# Substitutions in a minibinder against a NifU domain protein

The target is a bacterial NIF system FeS cluster assembly NifU C-terminal domain-containing protein.

Target sequence: MSDKKNTKKDVSIEEKIKKALEKVRPSLQADGGDVEFVSWDEKSGQVKVSLTGMCLHCPMSAITLEQGIAVEVKNAVPEVKSVVLG

Starting minibinder: SAEEYRRARRILLEAVEEFRRIVKEKRGDLREALREVMRVARRYLERLPHISAGEFKRFVLTMFGYLVREQQ

Backbone model:
Amino acid sequence: MSDKKNTKKDVSIEEKIKKALEKVRPSLQADGGDVEFVSWDEKSGQVKVSLTGMCLHCPMSAITLEQGIAVEVKNAVPEVKSVVLG
Amino acid sequence: SAEEYRRARRILLEAVEEFRRIVKEKRGDLREALREVMRVARRYLERLPHISAGEFKRFVLTMFGYLVREQQ
Repeated sequence: MSDKKNTKKDVSIEEKIKKALEKVRPSLQADGGDVEFVSWDEKSGQVKVSLTGMCLHCPMSAITLEQGIAVEVKNAVPEVKSVVLG
Repeated sequence: SAEEYRRARRILLEAVEEFRRIVKEKRGDLREALREVMRVARRYLERLPHISAGEFKRFVLTMFGYLVREQQ
């Protein structure tokens, strides 16, 4: 049985988040890092992402997420309230 | 330690805010904006004893890219 429900949430919001992440990837890739989408939680407005090639316990990675990646995502997708490592 | 981590985060956030100001003020000349950001960044590096100059430079360039896009 094909379950092709046309849910605006699953297609438009998650796709917009992935597009926003694609815009930030070149900056990270220039330094050997990257970001990948993990999940979107509509109830909390939280996006989880994965960072690779970066020190996950250092304060620079935290600031990059909070002041770079999260700002880009929230500006592009107003429904997003927070972006965290997942 | 948690205290060292929190201090480093505060210093880095302080640096990003100064970089943001520079990028905004020099938005018509990105080469000059980058030169000033790099000059200012060296002073912040002196306050970050566990961060290598190479790693910090990469962080600054990455943040510069984000801050330029923010001004669009």

Every structure and effect on binding here is a computational prediction, not a measurement.

## Near target D31 and E66

Imagine a design that differs from the starting binder, our first parent, only by T62P. How does its affinity compare?

Result: Predicted affinity is far lower. In the parent, T62 on helix 3 hydrogen-bonds to target D31. Proline lacks that hydroxyl and tends to distort helices, but the variant cannot be placed reliably on the target, so the cause is uncertain.

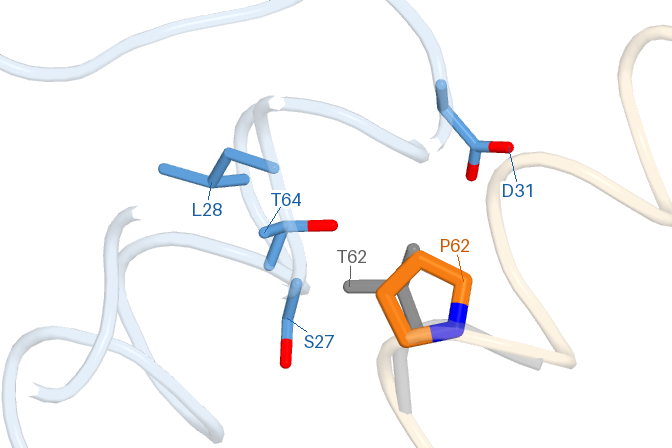
T62P overlaid on the parent's pose, with the old side chain gray, the new one orange, and target S27, L28, D31 and T64 blue. Dashes in these pictures mark polar contacts in a single prediction; the description keeps to bonds found in a majority of the models.

Does the pair R9E/T62P tend to improve or spoil binding?

Result: It improves predicted binding and becomes the parent. On helix 1, R9 formed a salt bridge with target E66, whereas E9 rests against target I63, despite the like charge nearby. Binder P62 meets target S27, and binder Y5 gains a hydrogen bond to the backbone of target C58. Since T62P alone does badly, R9E accounts for the recovery, perhaps by letting the helices settle differently.

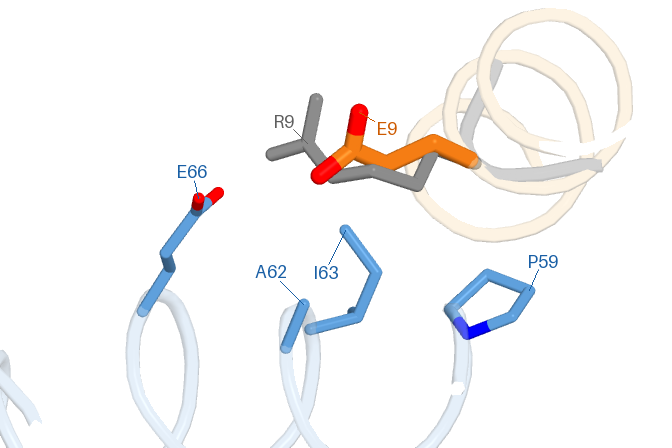
R9E with target P59, A62, I63 and E66.

## Around target Q67, M60 and V71

Does R20L make the binder less effective?

Result: Yes, it is predicted to be far less effective. R20, on helix 1, hydrogen-bonds to target Q67, which leucine's short, nonpolar side chain cannot do. That link may help position the helix, though there is no trustworthy model of the variant complex to check.

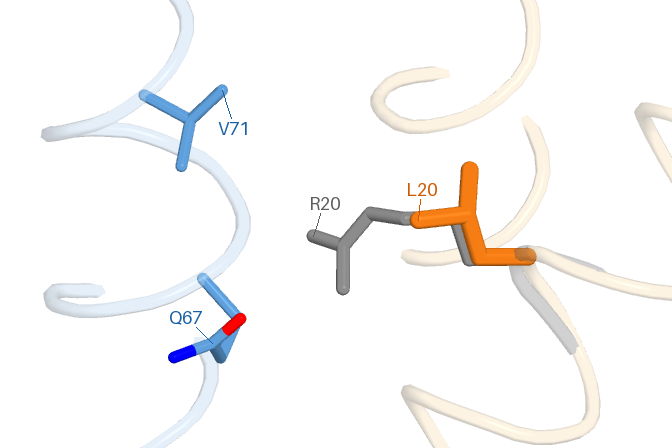
R20L overlaid on the parent's pose, with target Q67 and V71.

Is I51M affinity-enhancing, affinity-reducing or neutral?

Result: Affinity-reducing, by prediction. This binder loop position touches target M60 with either side chain, while binder Y66 loses a hydrogen bond to the backbone of target V24. Branched isoleucine may hold the loop more firmly than flexible methionine.

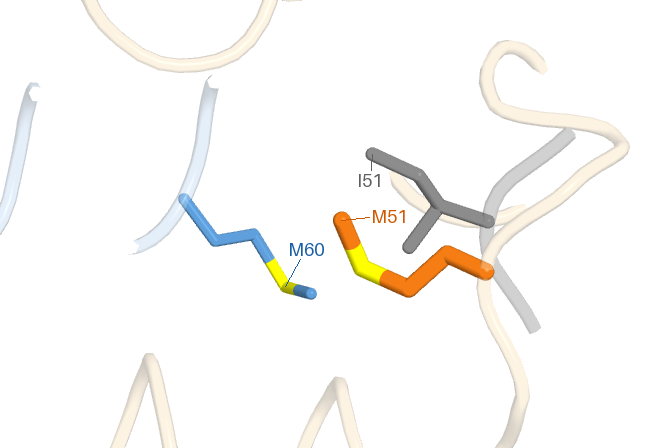
I51M beside target M60.

Is E70V bad news for binding?

Result: Yes, predicted binding suffers badly. Both side chains lie against target V71 from the end of helix 3, so that contact does not explain the drop. Elsewhere, binder Y5 and Y66 lose their hydrogen bonds to the target backbone, suggesting a less snug fit.

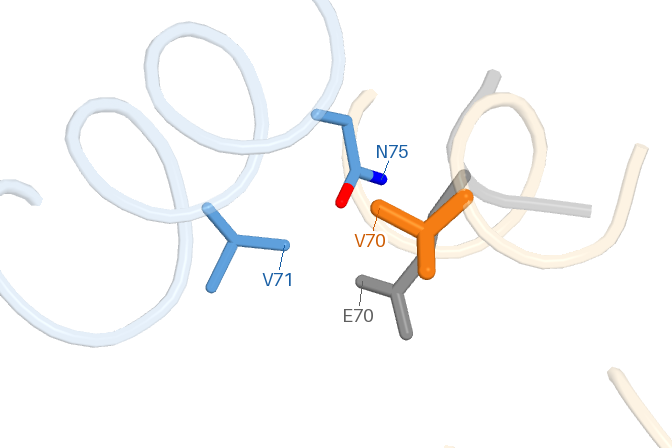
E70V with target V71 and N75.

## The D31 contact and helix 2

Picture the parent with only P62K changed. Where does its affinity land?

Result: Predicted affinity is higher, and this design becomes the parent. K62 keeps the contact with target S27 and adds a salt bridge to target D31, as does binder R58. Two positive side chains plausibly suit this acidic spot. Binder Y66 trades its hydrogen bond to target V24 for one to S27, so the V24 bond looks dispensable.

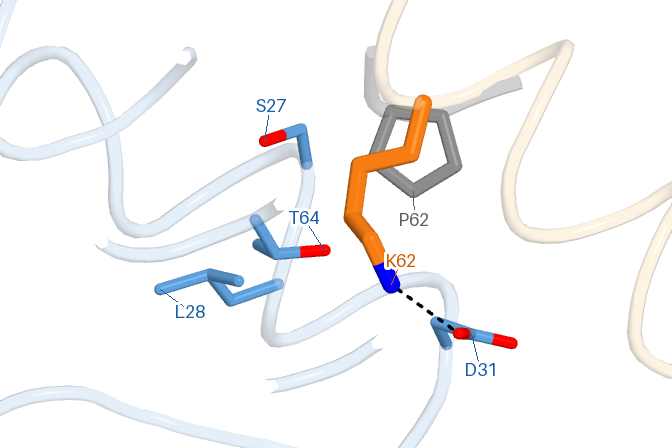
P62K with target S27, L28, D31 and T64.

Does L45R help or hurt binding?

Result: It seems to do neither in the prediction, so the parent stays. Position 45 is on binder helix 2, where neither leucine nor arginine makes lasting contact with the target. That probably explains why such a large chemical change is tolerated.

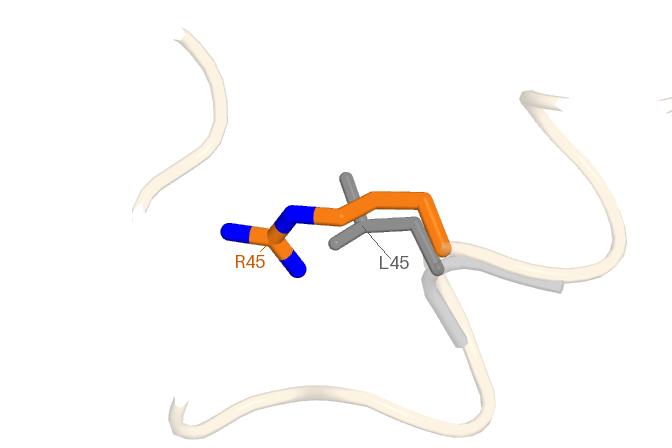
L45R, with no target residue close enough to draw.

Does E9D/K62T leave the binder less effective?

Result: Yes, modelled binding is weaker. The shorter D9 only grazes target P59 and I63. T62 hydrogen-bonds to target D31, but the salt bridges from binder positions 58 and 62 both disappear. Losing that charge pairing is a plausible cause, although this design cannot separate the two substitutions.

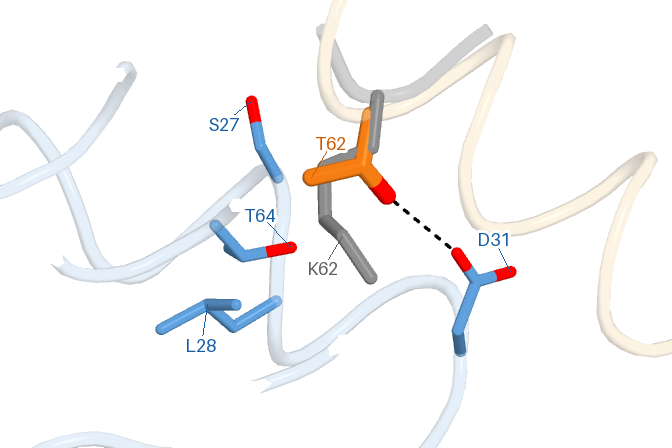
K62T with target S27, L28, D31 and T64.

## Along helix 3

How would you classify E70R: enhancing, reducing or neutral?

Result: It reduces predicted affinity. R70 keeps the contact with target V71 and adds hydrogen bonds to the backbone of target Q67 and G68, while binder M63 moves from target Q67 to T64. These contacts give no clear reason for the loss, a reminder that extra hydrogen bonds need not improve a design.

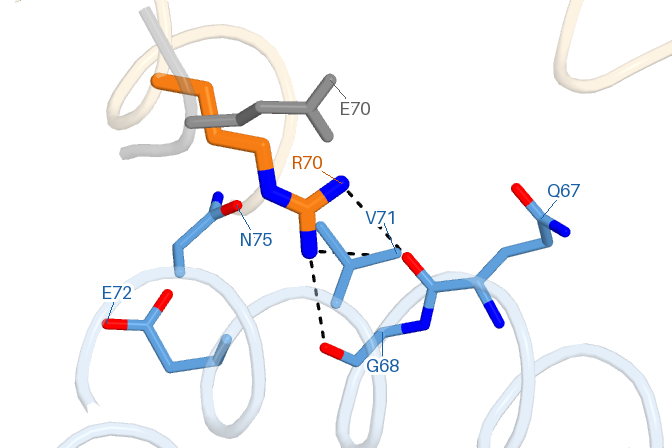
E70R with target Q67, G68, V71, E72 and N75.

Does F59M spell trouble for binding?

Result: Yes, computed binding falls sharply. Binder F59 nestles against target M60 and I63, while methionine reaches only M60. The binder shifts, and its I51 loses hold of target M60. The broad, rigid ring probably fills this hydrophobic patch in a way a flexible chain cannot.

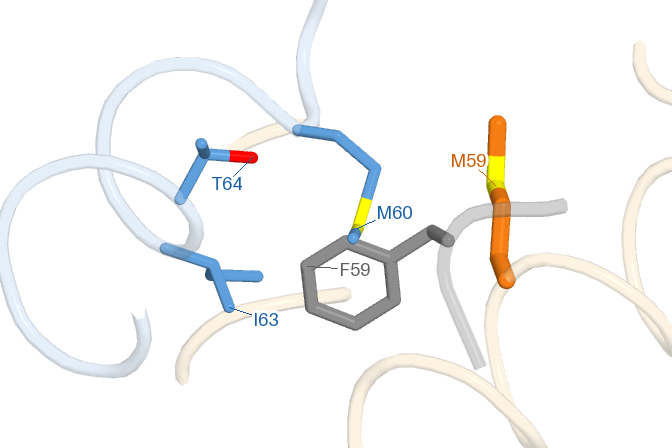
F59M with target M60, I63 and T64.

Suppose the only substitution is R69K. How does affinity compare with the parent's?

Result: It is predicted to be far lower. Binder K69 keeps arginine's salt bridge to target E72 and even adds a contact with target V71. The contacts do not account for the drop, but preserving the charge is evidently not enough.

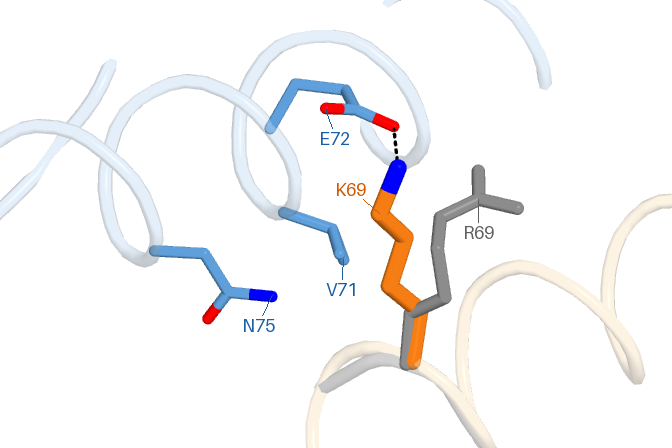
R69K, with the parent overlaid on the new pose, near target V71, E72 and N75.

Would you expect Y66I to improve binding or spoil it?

Result: It improves predicted binding and is carried into the parent. Y66 touched target V24 and G68 and hydrogen-bonded to S27, whereas I66 sits against S27 and G68. Binder V16 gains contact with target I63, binder M63 with target T64, and binder R20 hydrogen-bonds to the backbone of target Q67. The smaller side chain may let both helices seat better, outweighing the lost salt bridge between binder R69 and target E72.

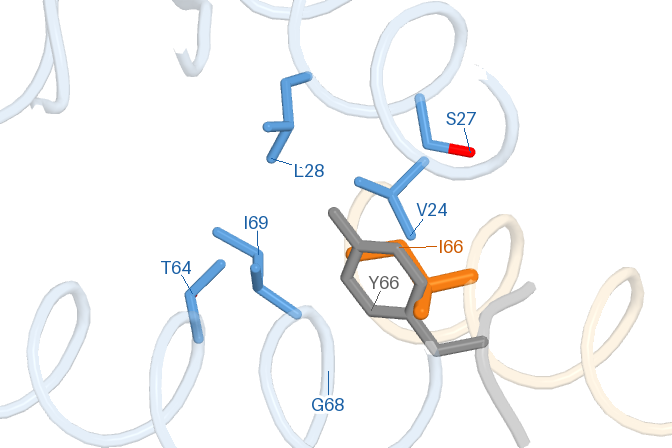
Y66I with target V24, S27, L28, T64, G68 and I69.

Is the binder less effective with E55S/R69K?

Result: Yes, far less, according to the prediction. Binder position 55 only brushes target M60 either way. R69 lay against target P26, while K69 turns to target V71 and E72, forming a salt bridge with the latter. Binder A8 and E9 also lose touch with target P59. R69K is suspect because it hurt the previous parent, but E55S may contribute too.

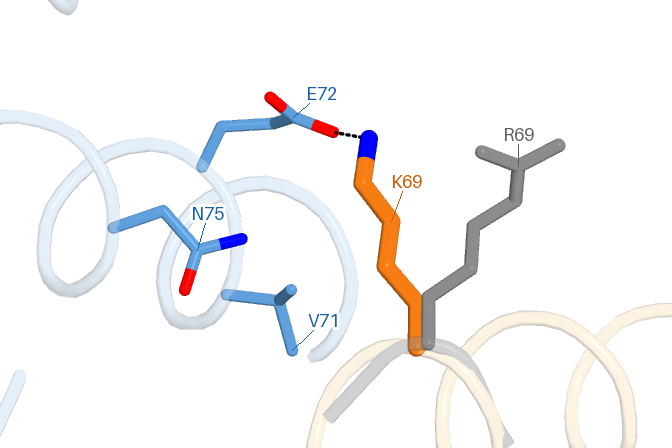
R69K from the paired substitution, with the parent overlaid on the new pose, near target V71, E72 and N75.

Does E55G count as enhancing, reducing or neutral?

Result: It strongly reduces predicted affinity. Neither residue makes much contact with target M60, but binder R58 loses its salt bridge to target D31, and binder V16 parts from target I63. Glycine may loosen this end of helix 3, or the glutamate's charge may matter indirectly.

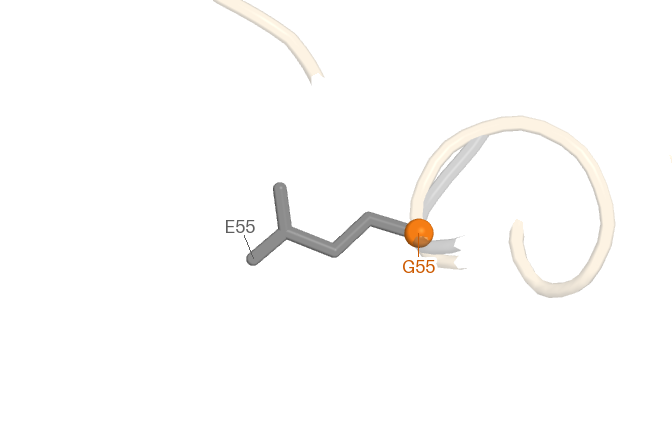
E55G, with the parent overlaid on the new pose and no target residue close enough to draw.

Is G65S bad news, then?

Result: Yes, expected binding drops steeply. Binder G65 skims target S27, and serine finds no stable partner on the target. On helix 1, A8 and E9 lose contact with target P59, and L13 moves from target Q67 to I63. Even a small side chain here may disturb the fit, though the local contacts do not show how.

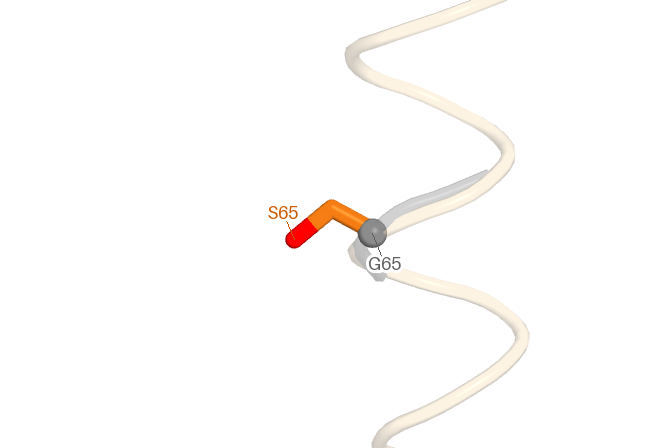
G65S, with the parent overlaid on the new pose and no target residue close enough to draw.

## Helix 1 at target C58 and P59

Imagine the parent carrying Y5E/L12M. What happens to its affinity?

Result: Predicted affinity is far lower. Y5 lay across target C58 and P59 and hydrogen-bonded to the C58 backbone, but E5 hardly reaches P59. M12 keeps leucine's contacts with target P59 and M60 but loses I63. Both substitutions appear to thin the hydrophobic contact, so neither can take the blame alone.

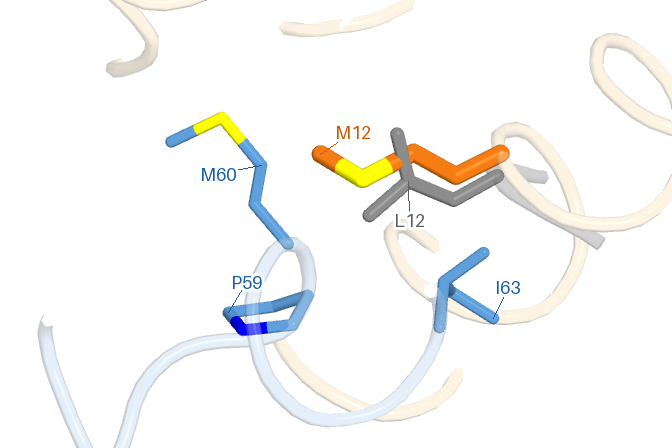
L12M with target P59, M60 and I63.

## The whole interface

The best design carries R9E/T62K/Y66I relative to the start and is predicted to bind far better.

Final sequence: SAEEYRRAERILLEAVEEFRRIVKEKRGDLREALREVMRVARRYLERLPHISAGEFKRFVLKMFGILVREQQ

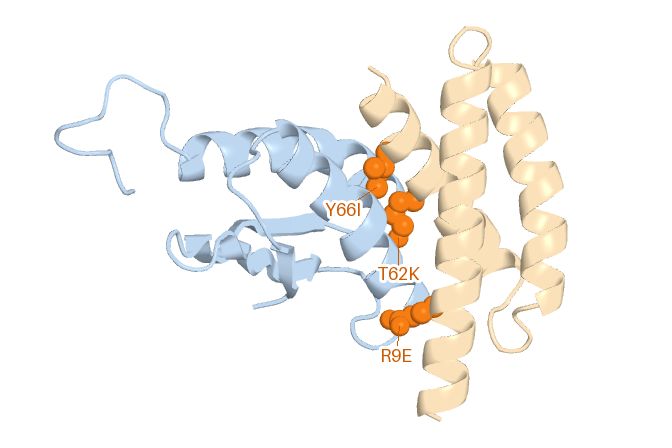
The final complex, with the target pale blue, the binder pale orange, and the side chains changed by R9E/T62K/Y66I as orange spheres.

The predictions favor a binder that covers target P59, M60 and I63 with well-fitted hydrophobic side chains: aromatic F59, branched I51, and the Y5 and L12 pair. Around that patch, they favor positive residues at binder positions 58 and 62 facing target D31, arginine at 20 reaching target Q67, and compact isoleucine at 66 against target S27 and G68.

Other preferences are harder to read from contacts. Glutamate does better than arginine at binder position 9, at least alongside P62, and the predictions favor keeping binder E55, G65, R69 and E70. They argue against methionine at 51 or 59, against proline in place of lysine at 62, and against assuming that a conservative swap such as R69K is harmless.